Student: The target is an HPr family phosphocarrier protein from unclassified Quinella: MKFAYKSKHHHRAAQLDTEPHTAHHAHEVSFIMVAKGVIGFRESAHIVKVAEKTGCSISIASGKKFGTDKSILSLVHLGIINGKSLVLNIKGARNEEAFREVAKIISGETDSNS

The starting antibody Fv, with its heavy (HC) and light (LC) chains each numbered sequentially, is: VH: EVQLVESGGGLIQPGGSLRLSCVVSGFTISDYIMSWIRQAPGKGLEWVSVIQGGGQTYYADSVKGRFTISRDSSQNTLYLQMNSLRAEDTAVYYCARLSDGFDAWGQGTLVTVSS VL: DIQMTQSPSPLSASVGDRVTITCQASQDIMKFVNWYQQKPGKAPKLLIHDASSLQAGVPSRFSGSGSGTDFTFTISSLQPEDIATYYCQQLYDESLTFGGGTKVEIK

Predicted complex (target, then binder):
């Protein structure tokens, strides 16, 4: 009978559940991205709503400036326009969902007319 | 010390043009969101225009197409070019810095548009 | 544009009274409301940002609360130097709309 690969992973997953702070790759992601539009007030509000919806912490760095989902104005202050390089960091269990939503905003795929 | 000093206000006839200036010290203007806010005599505050650090501009509907916000980073100066002025543009015009909110304001400069 | 409806205006109170000013947004703006004080002949002064966060140096008798569409600004014990007009402002979108103002007067 096959060795229970699933039971090894269940034990490792159970151990990971008892040490949530040690699962940093599962709960934190960082990306280097180039903006395909402006990250202004409306875009920043959308990022803050994604953080609220997913329970993730979202932060963006651009040059020496840093902004977080805790403040729309901190994100607007980044001064991000089309072609600007940024670092997106997302912490939380739902970081893949948060990334998909924020990446649409940064890539200009979000319909601002809707 | 943070200071913002507006100038360029005065009396002008309807249809005329005027350029306001705001010289700032104590911070670099291109690092911040900068705004013009106006207040008609005896009335409330009205936001007019904003320019963010990357150069993107936004305008109130009442001034769109007539007013242009700009800045000159080498002179640390914010501008408001006002064209096709109307009587309802009569106000004290404030230059302000936007951080957690409008946390630094100039003294204001009066623009009067009257026949 | 997001409308900000502010009440009451005007408001008369005695020194030591608790003063409450409300502001209602025309849509959900989360916590992104600021409060300003303006004394006659002066530029406005930021007192509170993000609904409830006091600016440095602002006396603790000033407070704010609320989220969504309904926001409250409170002076717990009115002082003579608090005679001013108070404004709310939304910072949720680029229209940056101010409320109409509440003039606070001493009886």
């Amino acid at each position: 009978m096959k060795f229970a690969y699933k039971s090894k992973h269940h034990h490792r997953a159970a151990q990971l559940d008892t040490e949530p702070h040690t699962a940093h790759h599962a709960h934190e992601v960082s990306f280097i991205m180039v903006a395909k539009g402006v990250i202004g007030f409306r875009e920043s509000a959308h990022i803050v709503k994604v953080a609220e919806k997913t329970g993730c912490s979202i932060s963006i760095a651009s040059g020496k400036k840093f902004g977080t989902d805790k403040s729309i104005l901190s994100l607007v202050h980044l001064g991000i326009i089309n072609g600007k390089s940024l670092v997106l960091n997302i912490k939380g269990a739902r970081n893949e969902e948060a990334f998909r939503e924020v990446a649409k905003i940064i890539s200009g795929e979000t319909d601002s007319n809707s | 010390e943070v200071q913002l000093v507006e100038s360029g206000g005065g009396l002008i006839q309807p249809g005329g043009s005027l350029r306001l200036s705001c010289v700032v010290s104590g911070f670099t203007i291109s690092d911040y969101i900068m705004s013009w806010i106006r207040q008609a005599p005896g009335k409330g505050l009205e936001w007019v225009s904003v320019i963010q650090g990357g150069g993107q501009t936004y305008y109130a509907d009442s001034v769109k197409g007539r007013f242009t916000i700009s800045r000159d980073s080498s002179q640390n100066t914010l501008y408001l070019q006002m064209n096709s002025l109307r009587a309802e543009d009569t106000a004290v015009y404030y230059c302000a810095r936007l951080s957690d909110g409008f946390d630094a304001w100039g003294q204001g400069t009066l623009v009067t548009v009257s026949s | 544009d997001i409308q900000m409806t502010q009440s009451p205006s005007p408001l008369s109170a005695s020194v030591g009274d608790r003063v409450t000013i409300t502001c209602q947004a025309s849509q959900d703006i989360m916590k992104f409301v600021n409060w300003y004080q303006q004394k006659p002949g002066k530029a406005p002064k930021l007192l509170i940002h993000d609904a409830s966060s006091l600016q440095a140096g602002v006396p603790s008798r000033f407070s704010g609360s609320g989220s969504g569409t309904d926001f409250t600004f409170t002076i717990s014990s009115l002082q003579p130097e608090d005679i001013a007009t108070y404004y709310c402002q939304q910072l949720y979108d680029e229209s940056l709309t101010f409320g109409g103002g509440t003039k606070v007067e001493i009886k």

Tutor: All the structures here are predictions, and the binding outcomes are computed from them rather than measured.

Student: What happens with G to N at HC position 101, plus M to Q at LC position 30?

Tutor: HC G101 grazes target L73, while LC M30 lies against target V48, K49 and E52. Computed binding goes down sharply, so the starting design stays. No reliable pose emerges, and either mutation could be responsible.

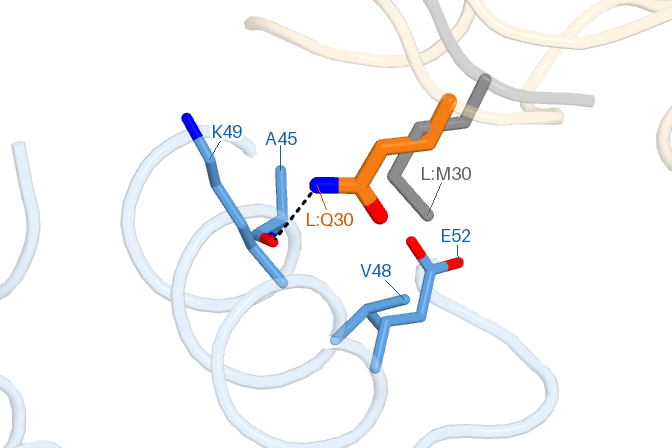
M to Q at LC position 30, with the old side chain gray, the new one orange, and target A45, V48, K49 and E52 blue. These views use one predicted model apiece and draw its polar contacts as dashes; the discussion ignores those that don't recur across predictions.

Student: And S to Y at HC position 99, with Y to N at LC position 92?

Tutor: HC S99 skims target L73, and LC Y92 contacts target A45, K49 and I72. The pair is expected to enhance affinity, making this the best design so far. HC Y99 rests on target H77 and forms a backbone hydrogen bond with it, while LC N92 keeps only A45. The H77 contact may help, but neither mutation is tested alone.

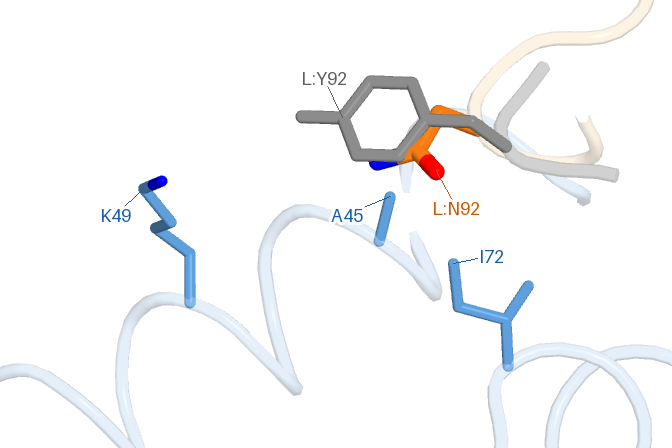
Y to N at LC position 92, beside target A45, K49 and I72.

Student: Building on that, what about Q to Y at HC position 56?

Tutor: The glutamine sits against target V38. Tyrosine is predicted to be tolerated, with no real gain, so Q stays. The ring meets the same valine and apparently adds little.

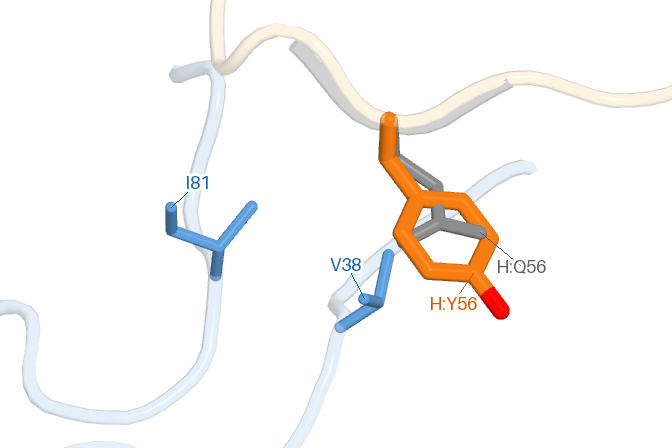
Q to Y at HC position 56, near target V38 and I81.

Student: What does N to D at LC position 92 do?

Tutor: The asparagine touches target A45. This mutation is predicted to be very damaging and is dropped. There is no dependable pose, but since the shapes are similar, the added charge is the likely problem.

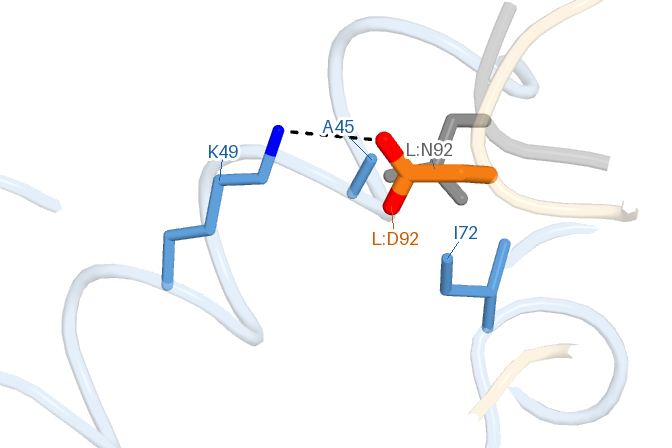
N to D at LC position 92, with target A45, K49 and I72.

Student: How about F to W at LC position 32?

Tutor: The phenylalanine covers target V48, S71 and I72. Computed binding is essentially unchanged, and F remains. Tryptophan reaches the same residues, suggesting that either aromatic ring suits this patch.

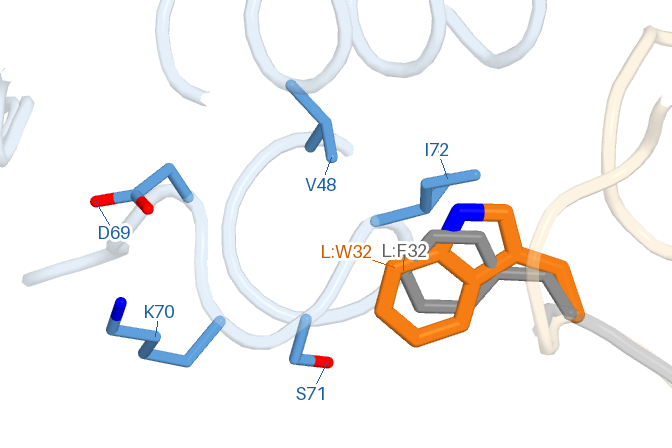
F to W at LC position 32, near target V48, S71 and I72.

Student: And Y to G at HC position 58?

Tutor: The tyrosine only brushes target V38 and G40. Its replacement is expected to reduce affinity greatly, so Y stays. The candidate has no trustworthy pose, and such light contacts don't explain the loss.

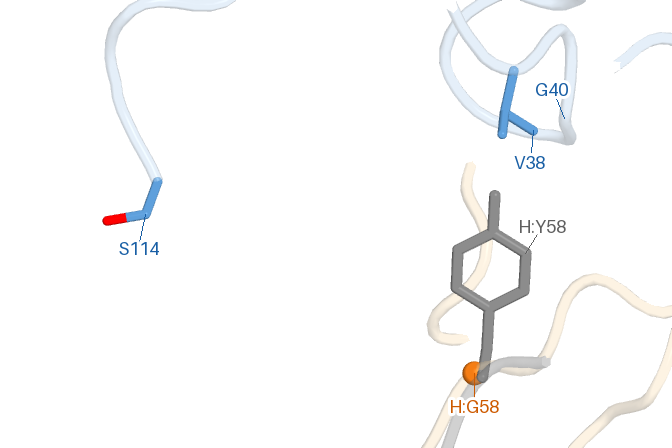
Y to G at HC position 58, beside target V38 and G40.

Student: What if that mutation comes with Y to D at HC position 99?

Tutor: This also replaces the tyrosine resting on target H77. Computed binding again goes far down, with no settled pose, and both mutations are discarded. The glycine alone is already damaging, so the aspartate's effect is unknown.

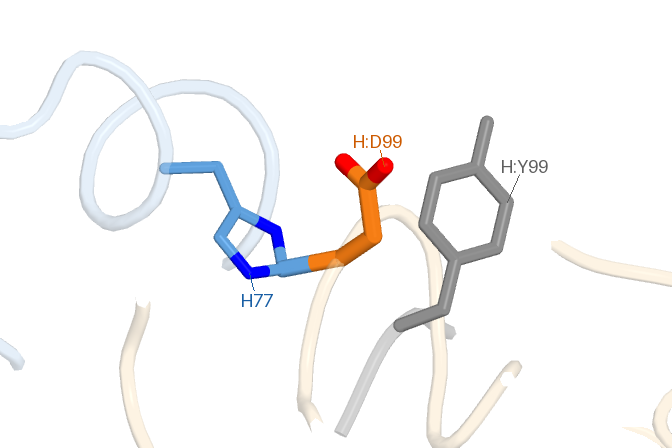
Y to D at HC position 99, with target H77.

Student: What about D to L at LC position 93?

Tutor: The aspartate forms a salt bridge with target R42. Leucine is predicted to be severely damaging and is not kept. No convincing pose results, plausibly because a hydrocarbon cannot pair with arginine's positive charge.

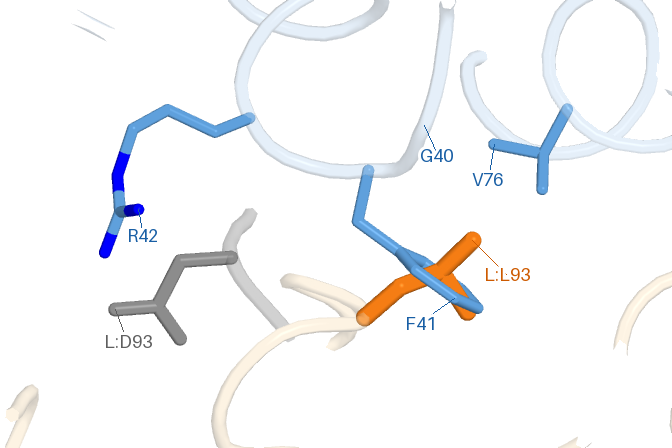
D to L at LC position 93, laid onto the earlier design's pose near target F41 and R42.

Student: And Q to I at HC position 56, together with M to H at LC position 30?

Tutor: HC Q56 meets target V38, and LC M30 spans target A45, V48, K49 and E52. The candidate is expected to reduce affinity and is set aside. HC I56 adds target I81, while LC H30 hydrogen-bonds to E52 but gives up A45 and V48. Losing that nonpolar coverage may matter, though the two effects can't be separated.

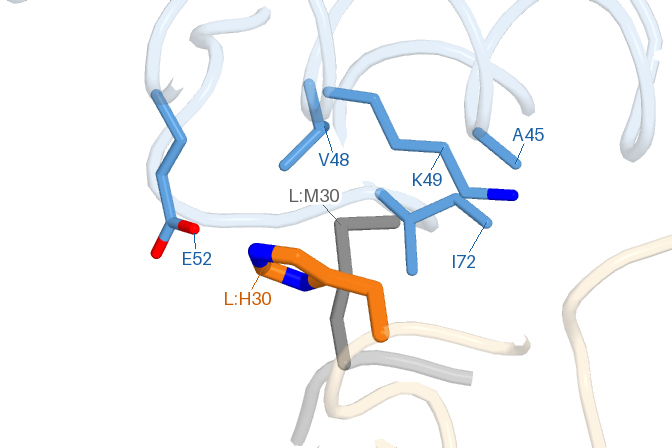
M to H at LC position 30, among target A45, V48, K49 and E52.

Student: How does L to F at LC position 91 fare?

Tutor: The leucine leans on target L73. Computed binding goes down steeply, so L stays. The ring adds target I72, but LC D28 loses its salt bridge to target K49, and LC M30 and N92 leave target A45. Extra bulk may displace these neighbors.

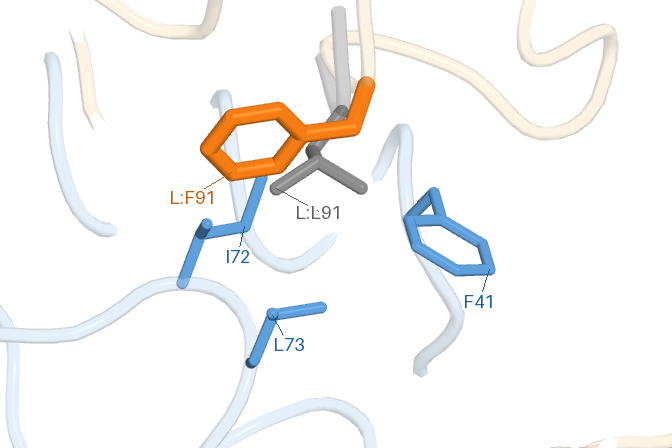
L to F at LC position 91, with target F41, I72 and L73.

Student: What about D to N at LC position 93?

Tutor: This is the aspartate paired with target R42. The mutation is predicted to be highly damaging, and D is retained. Asparagine only grazes target F41 and R42. Its shape is similar, so the missing charge probably accounts for the loss.

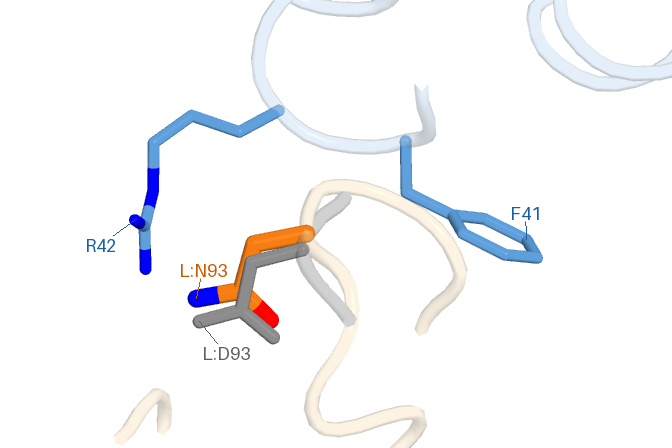
D to N at LC position 93, beside target F41 and R42.

Student: And Y to Q at HC position 58?

Tutor: The tyrosine lightly touches target V38 and G40. Glutamine is expected to reduce affinity substantially and is rejected. It makes no lasting target contact. Taken with the glycine result, this hints that the ring supports the binder's own shape.

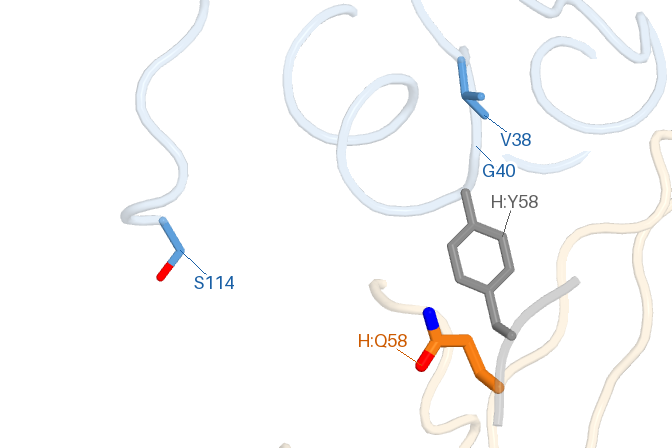
Y to Q at HC position 58, near target V38 and G40.

Student: What happens with Q to L at HC position 52?

Tutor: The glutamine loosely borders target V38, I39, G40, V76, G79 and I80. Leucine is predicted to be advantageous and joins the best design so far. It settles against target F41 and V76, although HC I33 loses F41. A nonpolar side chain likely suits this greasy patch better than an amide.

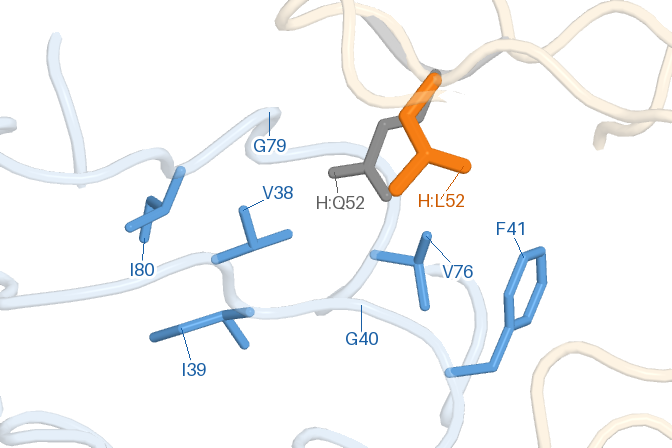
Q to L at HC position 52, with target V38, F41, V76 and I80.

Student: On this new background, what does L to F at LC position 91 do?

Tutor: The leucine still contacts target L73. Computed binding goes down, and L remains. The ring reaches target F41, I72 and L73, but HC L98 loses L73 and LC M30 loses target A45, again suggesting crowding.

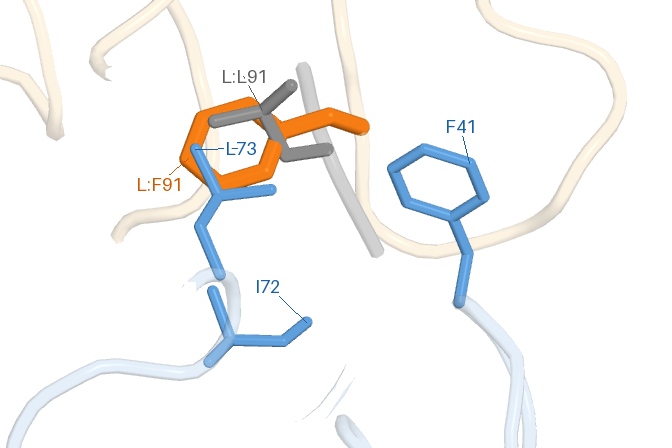
L to F at LC position 91, near target F41, I72 and L73.

Student: And L to K at LC position 91?

Tutor: Replacing that same leucine on target L73 is predicted to be strongly damaging, so the candidate is dropped. Lysine touches target I72 and L73, while LC F32 loses target K70 and S71. Placing a charge among hydrocarbons is probably costly.

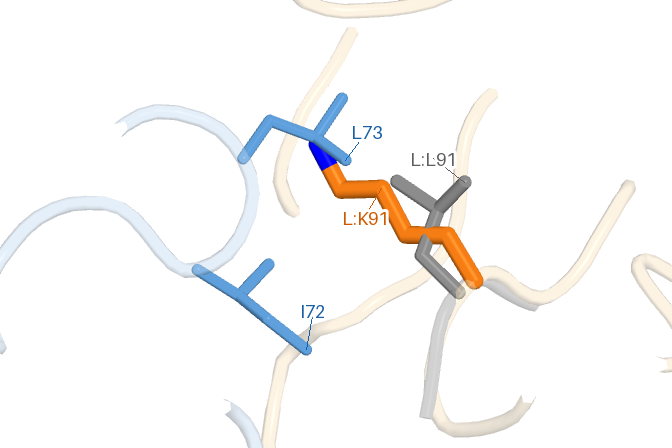
L to K at LC position 91, beside target I72 and L73.

Student: How about I to L at HC position 33?

Tutor: The isoleucine lies on target V76 and H77. Computed binding holds about level, so I stays. Leucine keeps both and adds target F41, so the two isomers seem to serve similarly.

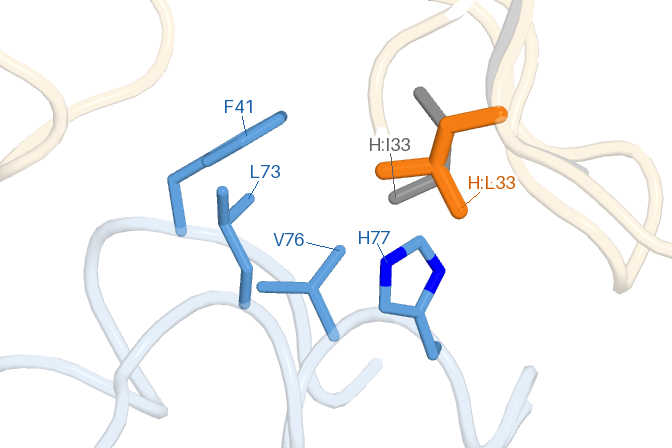
I to L at HC position 33, with target F41, V76 and H77.

Student: What about L to V at LC position 91?

Tutor: The leucine's partner is again target L73. Computed binding goes up, and this becomes the best design so far. Valine contacts target I72 and L73, HC V50 gains target F41, and HC D31 gains a backbone hydrogen bond to target K65. Phenylalanine and lysine also reach I72, so the benefit more likely comes from a compact nonpolar side chain letting both chains settle.

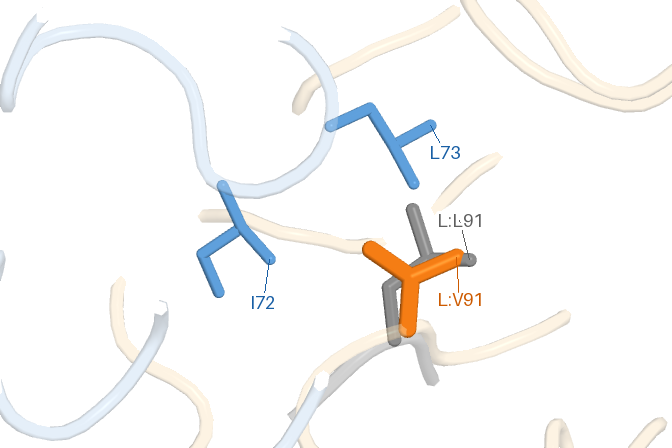
L to V at LC position 91, beside target I72 and L73.

Student: Which design is best overall?

Tutor: That one, whose mutations together are expected to enhance affinity greatly over the start. It carries Q to L at HC position 52, S to Y at HC position 99, L to V at LC position 91 and Y to N at LC position 92: VH: EVQLVESGGGLIQPGGSLRLSCVVSGFTISDYIMSWIRQAPGKGLEWVSVILGGGQTYYADSVKGRFTISRDSSQNTLYLQMNSLRAEDTAVYYCARLYDGFDAWGQGTLVTVSS VL: DIQMTQSPSPLSASVGDRVTITCQASQDIMKFVNWYQQKPGKAPKLLIHDASSLQAGVPSRFSGSGSGTDFTFTISSLQPEDIATYYCQQVNDESLTFGGGTKVEIK

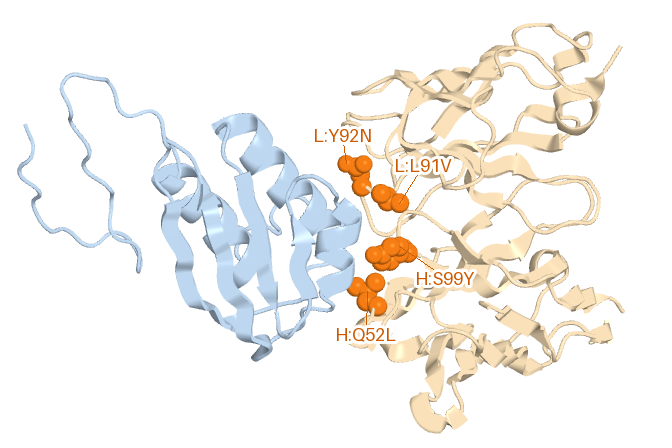
The whole final complex, with the target pale blue, the binder pale orange and the mutated side chains as orange spheres.

Student: So what does this target want from a binder?

Tutor: The predictions favor well-fitted nonpolar side chains against target F41, I72, L73 and V76, notably leucine at HC 52 and valine at LC 91. Around them, the best design has methionine at LC 30 and an aromatic ring at LC 32 over target V48. Tyrosine at HC 99, on target H77, is favored jointly with asparagine at LC 92.

Acidic residues complement the target's basic ones, with LC D28 pairing with target K49. Aspartate is favored at LC 93, although LC E94 makes the bridge to target R42 in the final model. The predictions also favor keeping tyrosine at HC 58, and avoiding a bulky ring or positive charge at LC 91, aspartate at LC 92 and loss of the charge at LC 93.